The target is a helix-turn-helix protein from Dyadobacter, or possibly one domain of it. Its site combines a helical surface, bearing both hydrophobic and polar side chains, with neighbouring loops.

Target sequence: MKTREDLLKSPAYWLTDVQIEVFNLLNSYMEENNLTQKQVAEKLNVSPSYVSQILNGNFNFTISKLIELALLVGKAPIIKFETIEQILNAEAAQVQAESKSRKKKIASLNSPVSNISVS

The starting minibinder, 89 residues long: MEEEMAKLLAYMGADAAEEMEKIFRRSYRDMRRQGHEPARALNFLTNVLARIFIGGLKEANPGVTPEEVAEVRRLIDALFPAVAEELEQ

In silico complex, binder last:
């Protein structure tokens, strides 16, 4: 499980990816509303343990619970599935675009047509 | 931080240890960009990434001892705060 492709084929990796999204949902809600863990548990009518499990990454909810959380914080879940090949291709394209942008930025800094030059 | 990474390379192999650090760096940056507090992001990411990579260690090395697993977890717990501190500069 050492290459990127091997990692993307791992259920544990994708579980972690979902857990990150759930953390983002809850913690962003807490930050936006200036709520402590106890306060958000009360506001959403969930246990303090439920909040703690999410914030510590110690959870594996049913699909129903994931949907309930999203709706409680005012979000609708959008779920998509893509082939591993398409994910790898998209990642390769993004790396190429970032490399080209970095090269263009470096070339611009070395350009003789700087702000002082009228060429 | 170099010392912790060198020990992790010895336990986990270079590919796993380097991939773990890379994922932590990217995920921590993304969480900070989204406005999550450093301590909150660090704690969450440490828990979830340690689970993946210690799980992989056990799969690759069925004879790994509980003491070795605990030492790997301790090294991760030392490494990730150091990386987070570097990223905050």
């Amino acid at each position: 499980m050492k290459t990127r492709e091997d990692l993307l084929k791992s259920p544990a990796y994708w579980l972690t990816d979902v857990q990150i999204e759930v953390f983002n949902l809850l913690n962003s809600y807490m930050e936006e509303n200036n709520l402590t863990q106890k306060q958000v548990a009360e506001k959403l009518n969930v246990s303090p343990s439920y909040v703690s499990q999410i914030l510590n990454g110690n959870f594996n909810f049913t699909i129903s619970k994931l949907i309930e959380l999203a709706l409680l914080v005012g979000k609708a879940p959008i779920i998509k599935f893509e082939t591993i090949e398409q994910i790898l291709n998209a990642e390769a394209a993004q790396v190429q675009a970032e490399s080209k942008s970095r090269k263009k930025k470096i070339a611009s800094l070395n350009s003789p047509v700087s702000n002082i030059s009228v060429s | 931080m170099e010392e912790e990474m060198a020990k992790l390379l010895a336990y986990m192999g270079a590919d796993a240890a380097e991939e773990m650090e890379k994922i932590f760096r990217r995920s921590y940056r993304d969480m900070r960009r989204q406005g999550h507090e450093p301590a909150r992001a660090l704690n969450f990411l440490t828990n979830v990434l340690a689970r993946i990579f210690i799980g992989g260690l056990k799969e690759a090395n069925p004879g790994v001892t509980p003491e070795e697993v605990a030492e790997v977890r301790r090294l991760i717990d030392a490494l990730f705060p150091a990386v987070a501190e570097e990223l905050e500069q």

All structures and outcomes here come from computation, and none reflects a measured affinity.

At the start, the binder's helix 3 lies against target Thr16, Gln19, Ile20 and Phe23 and the stretch from Leu55 to Asn58. The preceding binder loop meets target Asn24 and Asn27, while helix 2 reaches toward target Arg4 and Leu7. Each mutant is made from, and compared with, the incumbent, meaning the best design so far.

What does F44N do in helix 3? It makes a far poorer predicted binder. Binder Phe44 nestles among target Gln19, Ile20, Phe23 and Gly57, whereas the asparagine mutant cannot be placed reliably on the target. A small polar amide probably cannot fill the largely hydrophobic space that the ring occupies.

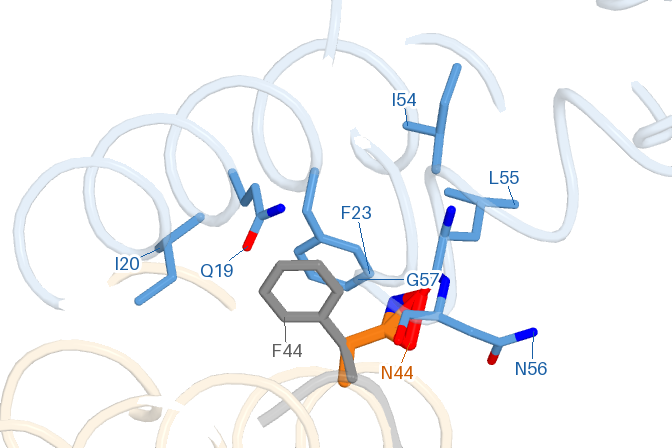
F44N beside target Gln19, Ile20, Phe23 and Gly57, with the old side chain gray, the new one orange and target residues blue. Dashes in these pictures mark polar contacts in a single prediction; the text follows the consensus of the predictions, so the two can differ.

How do M31F in helix 2 and H36F in the following loop fare together? The mutant comes out behind in the prediction. Binder Phe31 touches target Ile20 and Phe23, as methionine does. Binder Phe36 keeps histidine's neighbours and reaches target Glu31, but loses the hydrogen bonds to target Asn24 and Asn27. That loss is a plausible cause, though the replacements are not tested separately.

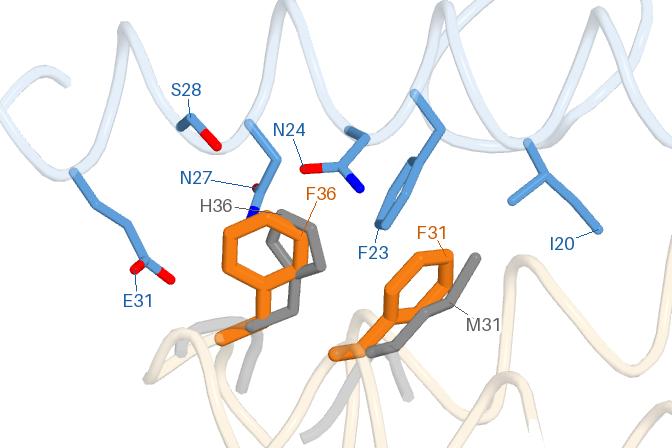
M31F and H36F with target Ile20, Phe23, Asn24, Asn27 and Glu31.

What follows from F44P? The predicted binder is much poorer, with no dependable arrangement of the complex. Proline removes the ring that rests on target Ile20 and Phe23, and, lacking a backbone NH, may also distort helix 3.

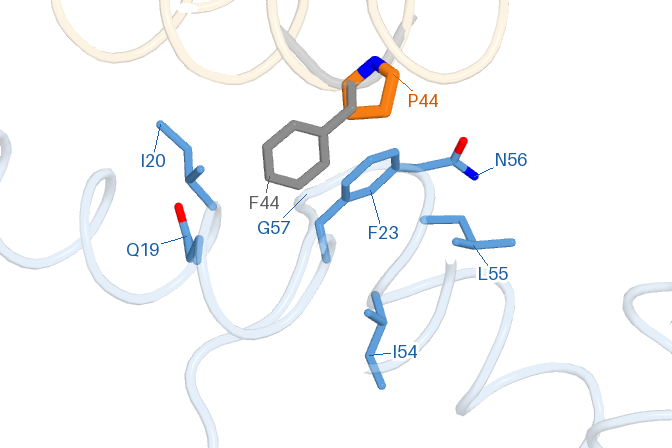
F44P laid onto the earlier design's pose, near target Gln19, Ile20 and Phe23.

How does F44Y compare? It comes out far behind in the prediction. Tyrosine adds only a hydroxyl, yet the binder no longer settles convincingly on the target. The space by target Ile20, Phe23 and Gly57 may offer that group neither room nor a hydrogen-bond partner.

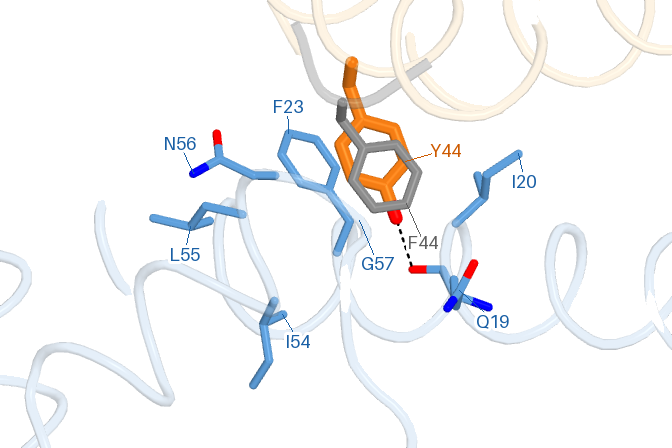
F44Y among target Ile20, Phe23, Ile54 and Gly57.

What happens with R40F, early in helix 3? This mutant is a much poorer predicted binder. Binder Arg40 lies along target Phe23 and Leu55 and hydrogen-bonds to target Asn27; with phenylalanine, the placement becomes uncertain. Arginine seems to suit this mixed surface by combining a flexible hydrocarbon stem with a polar tip.

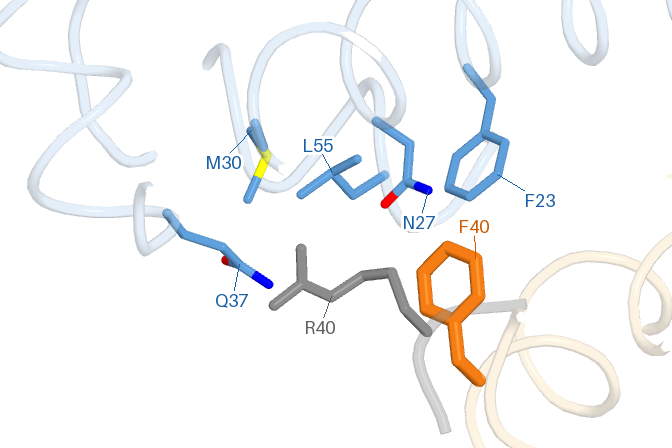
R40F near target Phe23, Asn27 and Leu55.

Where does pairing F44G with I52V leave the design? Far behind in the prediction, and without a trustworthy model of the complex. Glycine strips away the ring facing target Ile20 and Phe23, while valine shortens the helix 3 side chain touching target Thr16. The other replacements of binder Phe44 suggest that glycine could be enough to explain this, but valine's share is unknown.

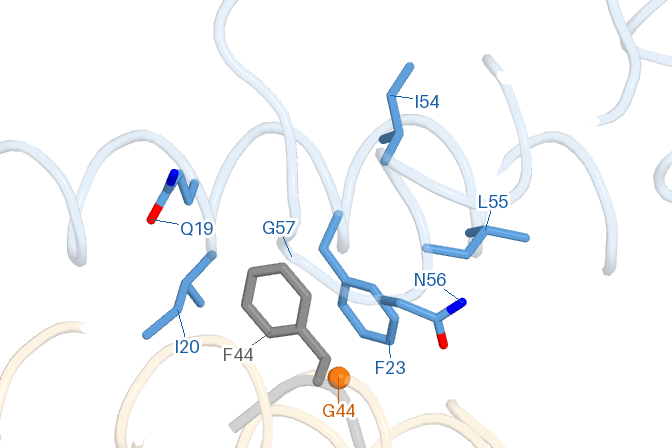
F44G with target Gln19, Ile20, Phe23 and Gly57.

What is the effect of H36V? The result is a poorer predicted binder. Of histidine's target partners, valine retains only Phe23, giving up Ser28 and the hydrogen bonds to Asn24 and Asn27. Elsewhere, binder Met31 leaves target Ile20 and binder Arg51 loses its bond to target Asn58, although binder Ile52 gains target Tyr13. Valine is probably too short and nonpolar for this asparagine-lined edge.

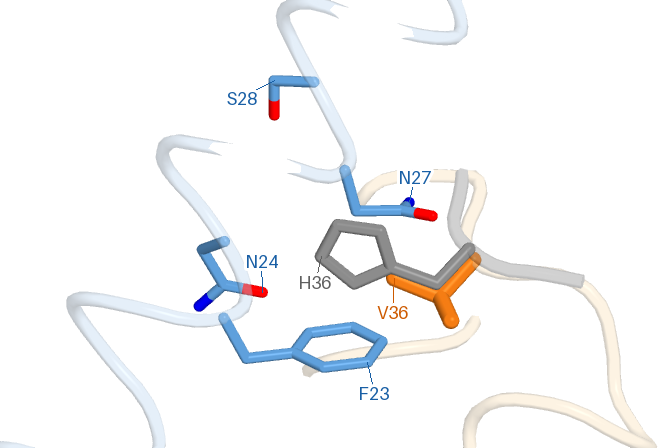
H36V beside target Phe23, Asn24, Asn27 and Ser28.

How does helix 3 respond to N47H? The mutant falls far behind in the prediction. Binder Asn47 hydrogen-bonds to the backbone of target Asn56, and with histidine no clear binding position emerges. A backbone partner has little freedom to adjust, so the bulkier ring may not fit the required geometry.

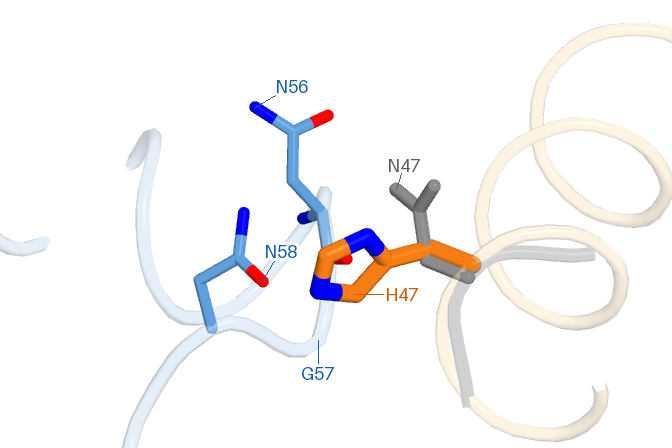
N47H laid onto the earlier design's pose, with target Asn56, Gly57 and Asn58.

And F44R? It gives a far poorer predicted binder that cannot be positioned with confidence. Arginine would bring a charge to the hydrophobic patch at target Ile20 and Phe23. Taken together, the replacements here suggest a need for both phenylalanine's shape and its nonpolar character.

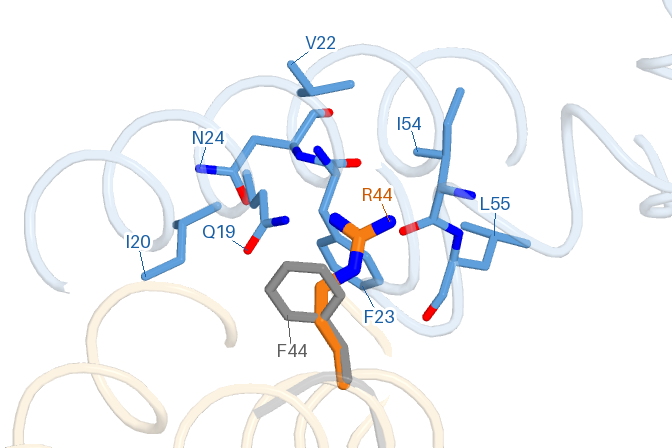
F44R laid onto the earlier design's pose, among target Ile20, Val22, Phe23 and Ile54.

What does L49F change in helix 3? The prediction is about level, so the starting design remains the incumbent. Binder Leu49 only grazes target Thr16, whereas phenylalanine rests against it. The binder shifts: its Ile23 meets target Leu7 and Ala12, its Glu19 trades target Leu7 for a hydrogen bond to target Ser10, and its His36 lets go of target Asn27. The gains and losses may cancel.

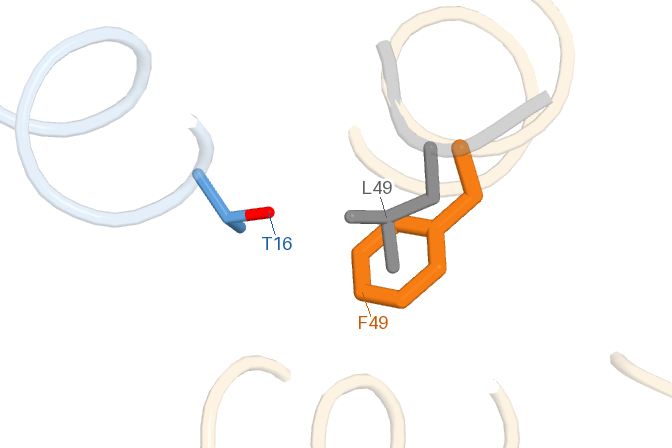
L49F beside target Thr16, with the old binder laid onto the new pose.

What comes of S27H in helix 2 with V48N in helix 3? The pair makes a much poorer predicted binder, whose position on the target is unresolved. In the incumbent, binder Ser27 just brushes target Ile20, and binder Val48 sits against target Thr16 and Gly57. Histidine could crowd the interface, or asparagine could spoil a nonpolar contact; this mutant cannot distinguish the two.

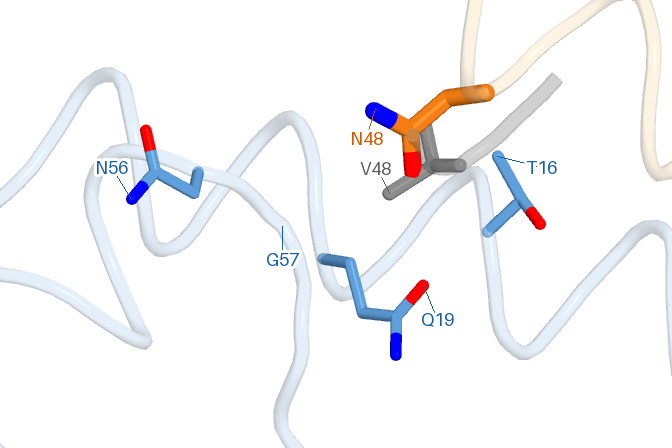
V48N with target Thr16, Gln19, Asn56 and Gly57.

How does I52E fare in helix 3? It comes out ahead in the prediction and becomes the incumbent, so Glu52 is carried forward. Isoleucine simply leans on target Thr16, while glutamate hydrogen-bonds to it and lies against target Ala12 and Tyr13. A carboxylate that can accept a bond from threonine's hydroxyl probably suits this spot better. Binder Phe44 also gains target Asn56 and binder Val48 gains target Gln19, though binder Gln34 loses its bond to target Asn24.

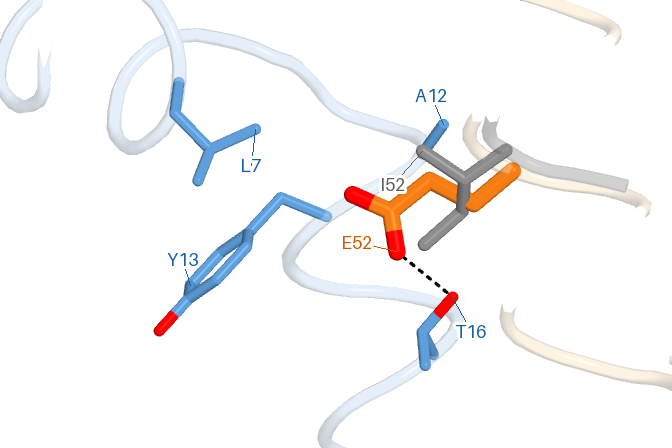
I52E near target Leu7, Ala12, Tyr13 and Thr16.

What if E52K reverses that charge? The mutant is a far poorer predicted binder than the new incumbent. Lysine keeps target Ala12 but loses Tyr13 and the bond to Thr16. Helix 2 contacts also go, including a salt bridge from binder Glu19 to target Arg4, despite new helix 3 contacts with target Leu55 and Asn58. Lysine cannot accept a hydrogen bond, and its charge may be unwelcome near the target's basic N-terminal segment.

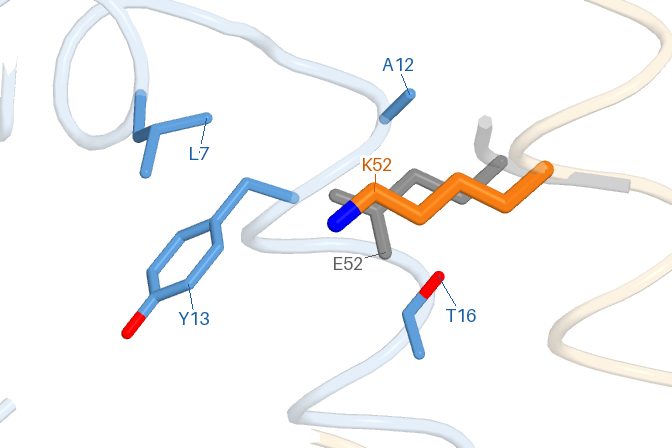
E52K with target Leu7, Ala12, Tyr13 and Thr16.

What do L49G and G56W do together in helix 3? They put the design far behind in the prediction, with no reliable docking. Binder Leu49 and Gly56 scarcely reach target Thr16 and Lys2, respectively, so lost contacts explain little. Glycine might destabilize the helix, or tryptophan might lack room.

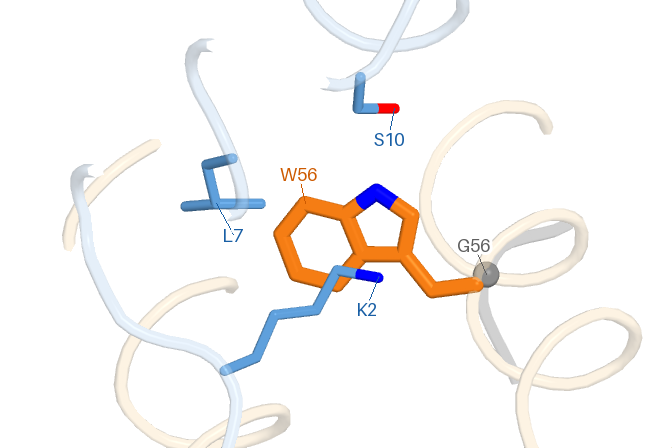
G56W near target Lys2, Leu7 and Ser10.

How does R51S combined with E52W perform? It is a poorer predicted binder. Binder Arg51 hydrogen-bonds to target Asn58 and the backbone of target Gly57, while the shorter serine finds no lasting partner. Binder Trp52 spreads over target Met1, Leu7 and Ala12 but forfeits the bond to target Thr16. Both helix 3 replacements remove polar links, so either could contribute.

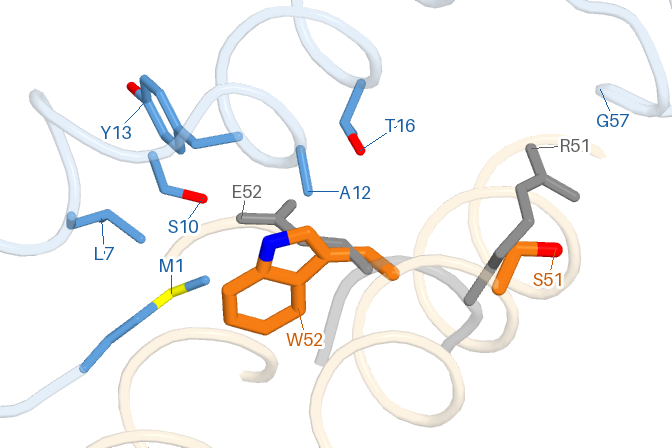
R51S and E52W with target Met1, Leu7, Ala12, Thr16 and Gly57.

What does H36Y do in the binder's loop? The mutant comes out far behind in the prediction. Tyrosine still touches target Phe23, Asn24 and Asn27 and bonds to Asn24, including its backbone, but loses Ser28 and the bond to Asn27. Binder Phe44, Glu52 and Phe53 also lose touch with target Asn56, Tyr13 and Leu7, respectively. The longer ring may disturb the binder's seating, though the contacts do not fully explain so large a drop.

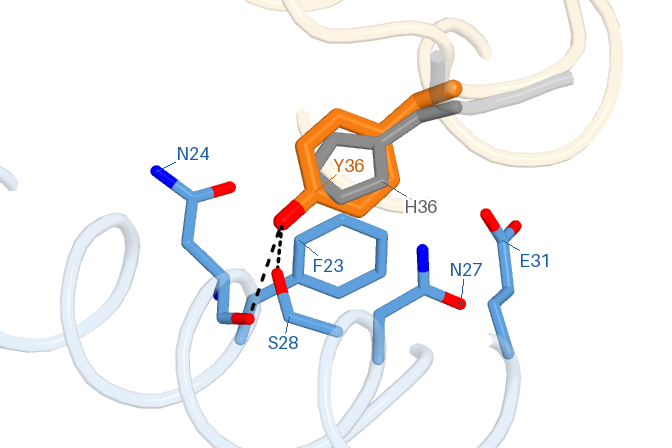
H36Y beside target Phe23, Asn24, Asn27 and Ser28.

What about L45V with V48H, both in helix 3? The predicted binder is much poorer. Binder Val45 no longer reaches target Ile20. Binder His48 hydrogen-bonds to target Thr16 and adds Leu15, but leaves Gly57. The whole binder moves, breaking the salt bridge between its Glu19 and target Arg4. Lost hydrophobic contact, added polar bulk or both may outweigh the new bond.

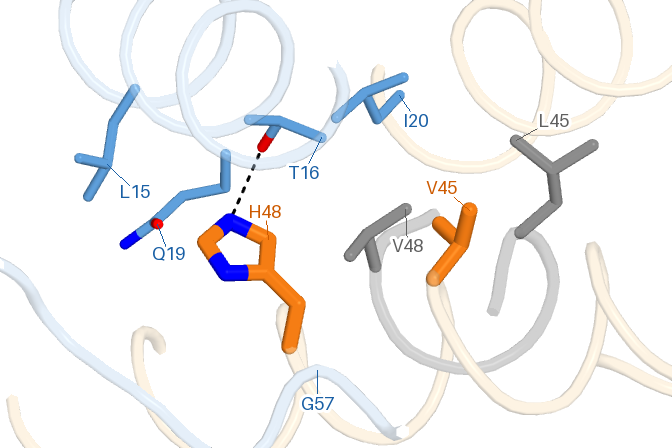
L45V and V48H with target Leu15, Thr16, Gln19, Ile20 and Gly57.

How do K22A and R26Y work out in helix 2? They give a better predicted binder, and both are carried forward. Neither old side chain holds a consistent contact in the incumbent. Binder Ala22 now touches target Lys2, while binder Tyr26 lies against target Arg4, Leu7 and Tyr13 and hydrogen-bonds to Arg4. As the binder shifts, its Asp15 forms a salt bridge with target Lys2, and its Glu19 leaves target Arg4 and Leu7 to bond with Ser10. Less positive charge near a basic patch and new aromatic contact could both help, but neither replacement can be credited alone.

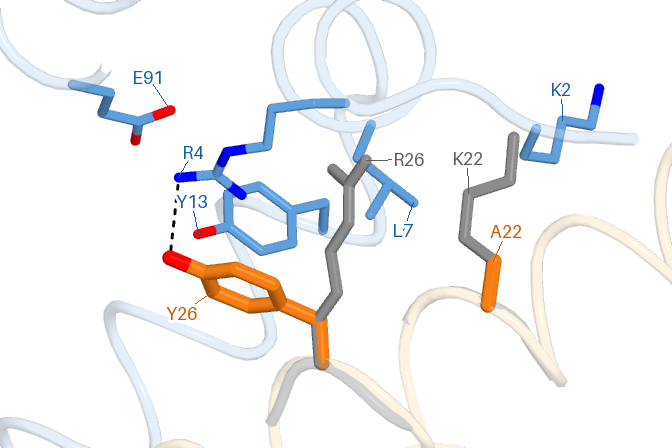
K22A and R26Y with target Lys2, Arg4, Leu7 and Tyr13, the old binder laid onto the new pose.

The best design overall carries K22A, R26Y and I52E. It is a far better predicted binder than the start, and its interface is modelled with confidence.

Its sequence: MEEEMAKLLAYMGADAAEEMEAIFRYSYRDMRRQGHEPARALNFLTNVLAREFIGGLKEANPGVTPEEVAEVRRLIDALFPAVAEELEQ

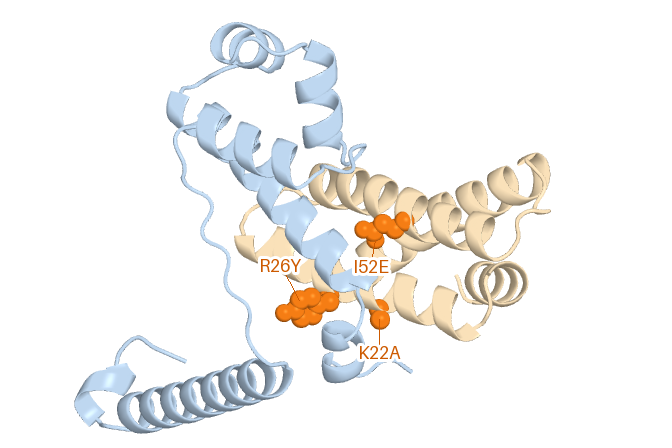
The whole final complex, with the target pale blue, the binder pale orange and side chains that differ from the start as orange spheres.

Against this target, the predictions favor a hydrophobic centre with well-fitted polar contacts around it. At the centre they favor phenylalanine at binder position 44, facing target Ile20 and Phe23; even tyrosine is no substitute. Nonpolar binder Leu45 and Val48 flank it, although their importance rests only on paired replacements.

Around that centre, the predictions favor binder His36 and Arg40 for the edge formed by target Phe23, Asn24 and Asn27, compact Asn47 for the backbone of target Asn56, and acidic Glu52 for target Thr16. Toward target Lys2 and Arg4, they favor a less positive helix 2, with small Ala22 and aromatic Tyr26 taken together. They argue against changing binder Phe44, swapping His36 for valine or a larger ring, putting phenylalanine at 40 or histidine at 47, and placing a positive charge at 52.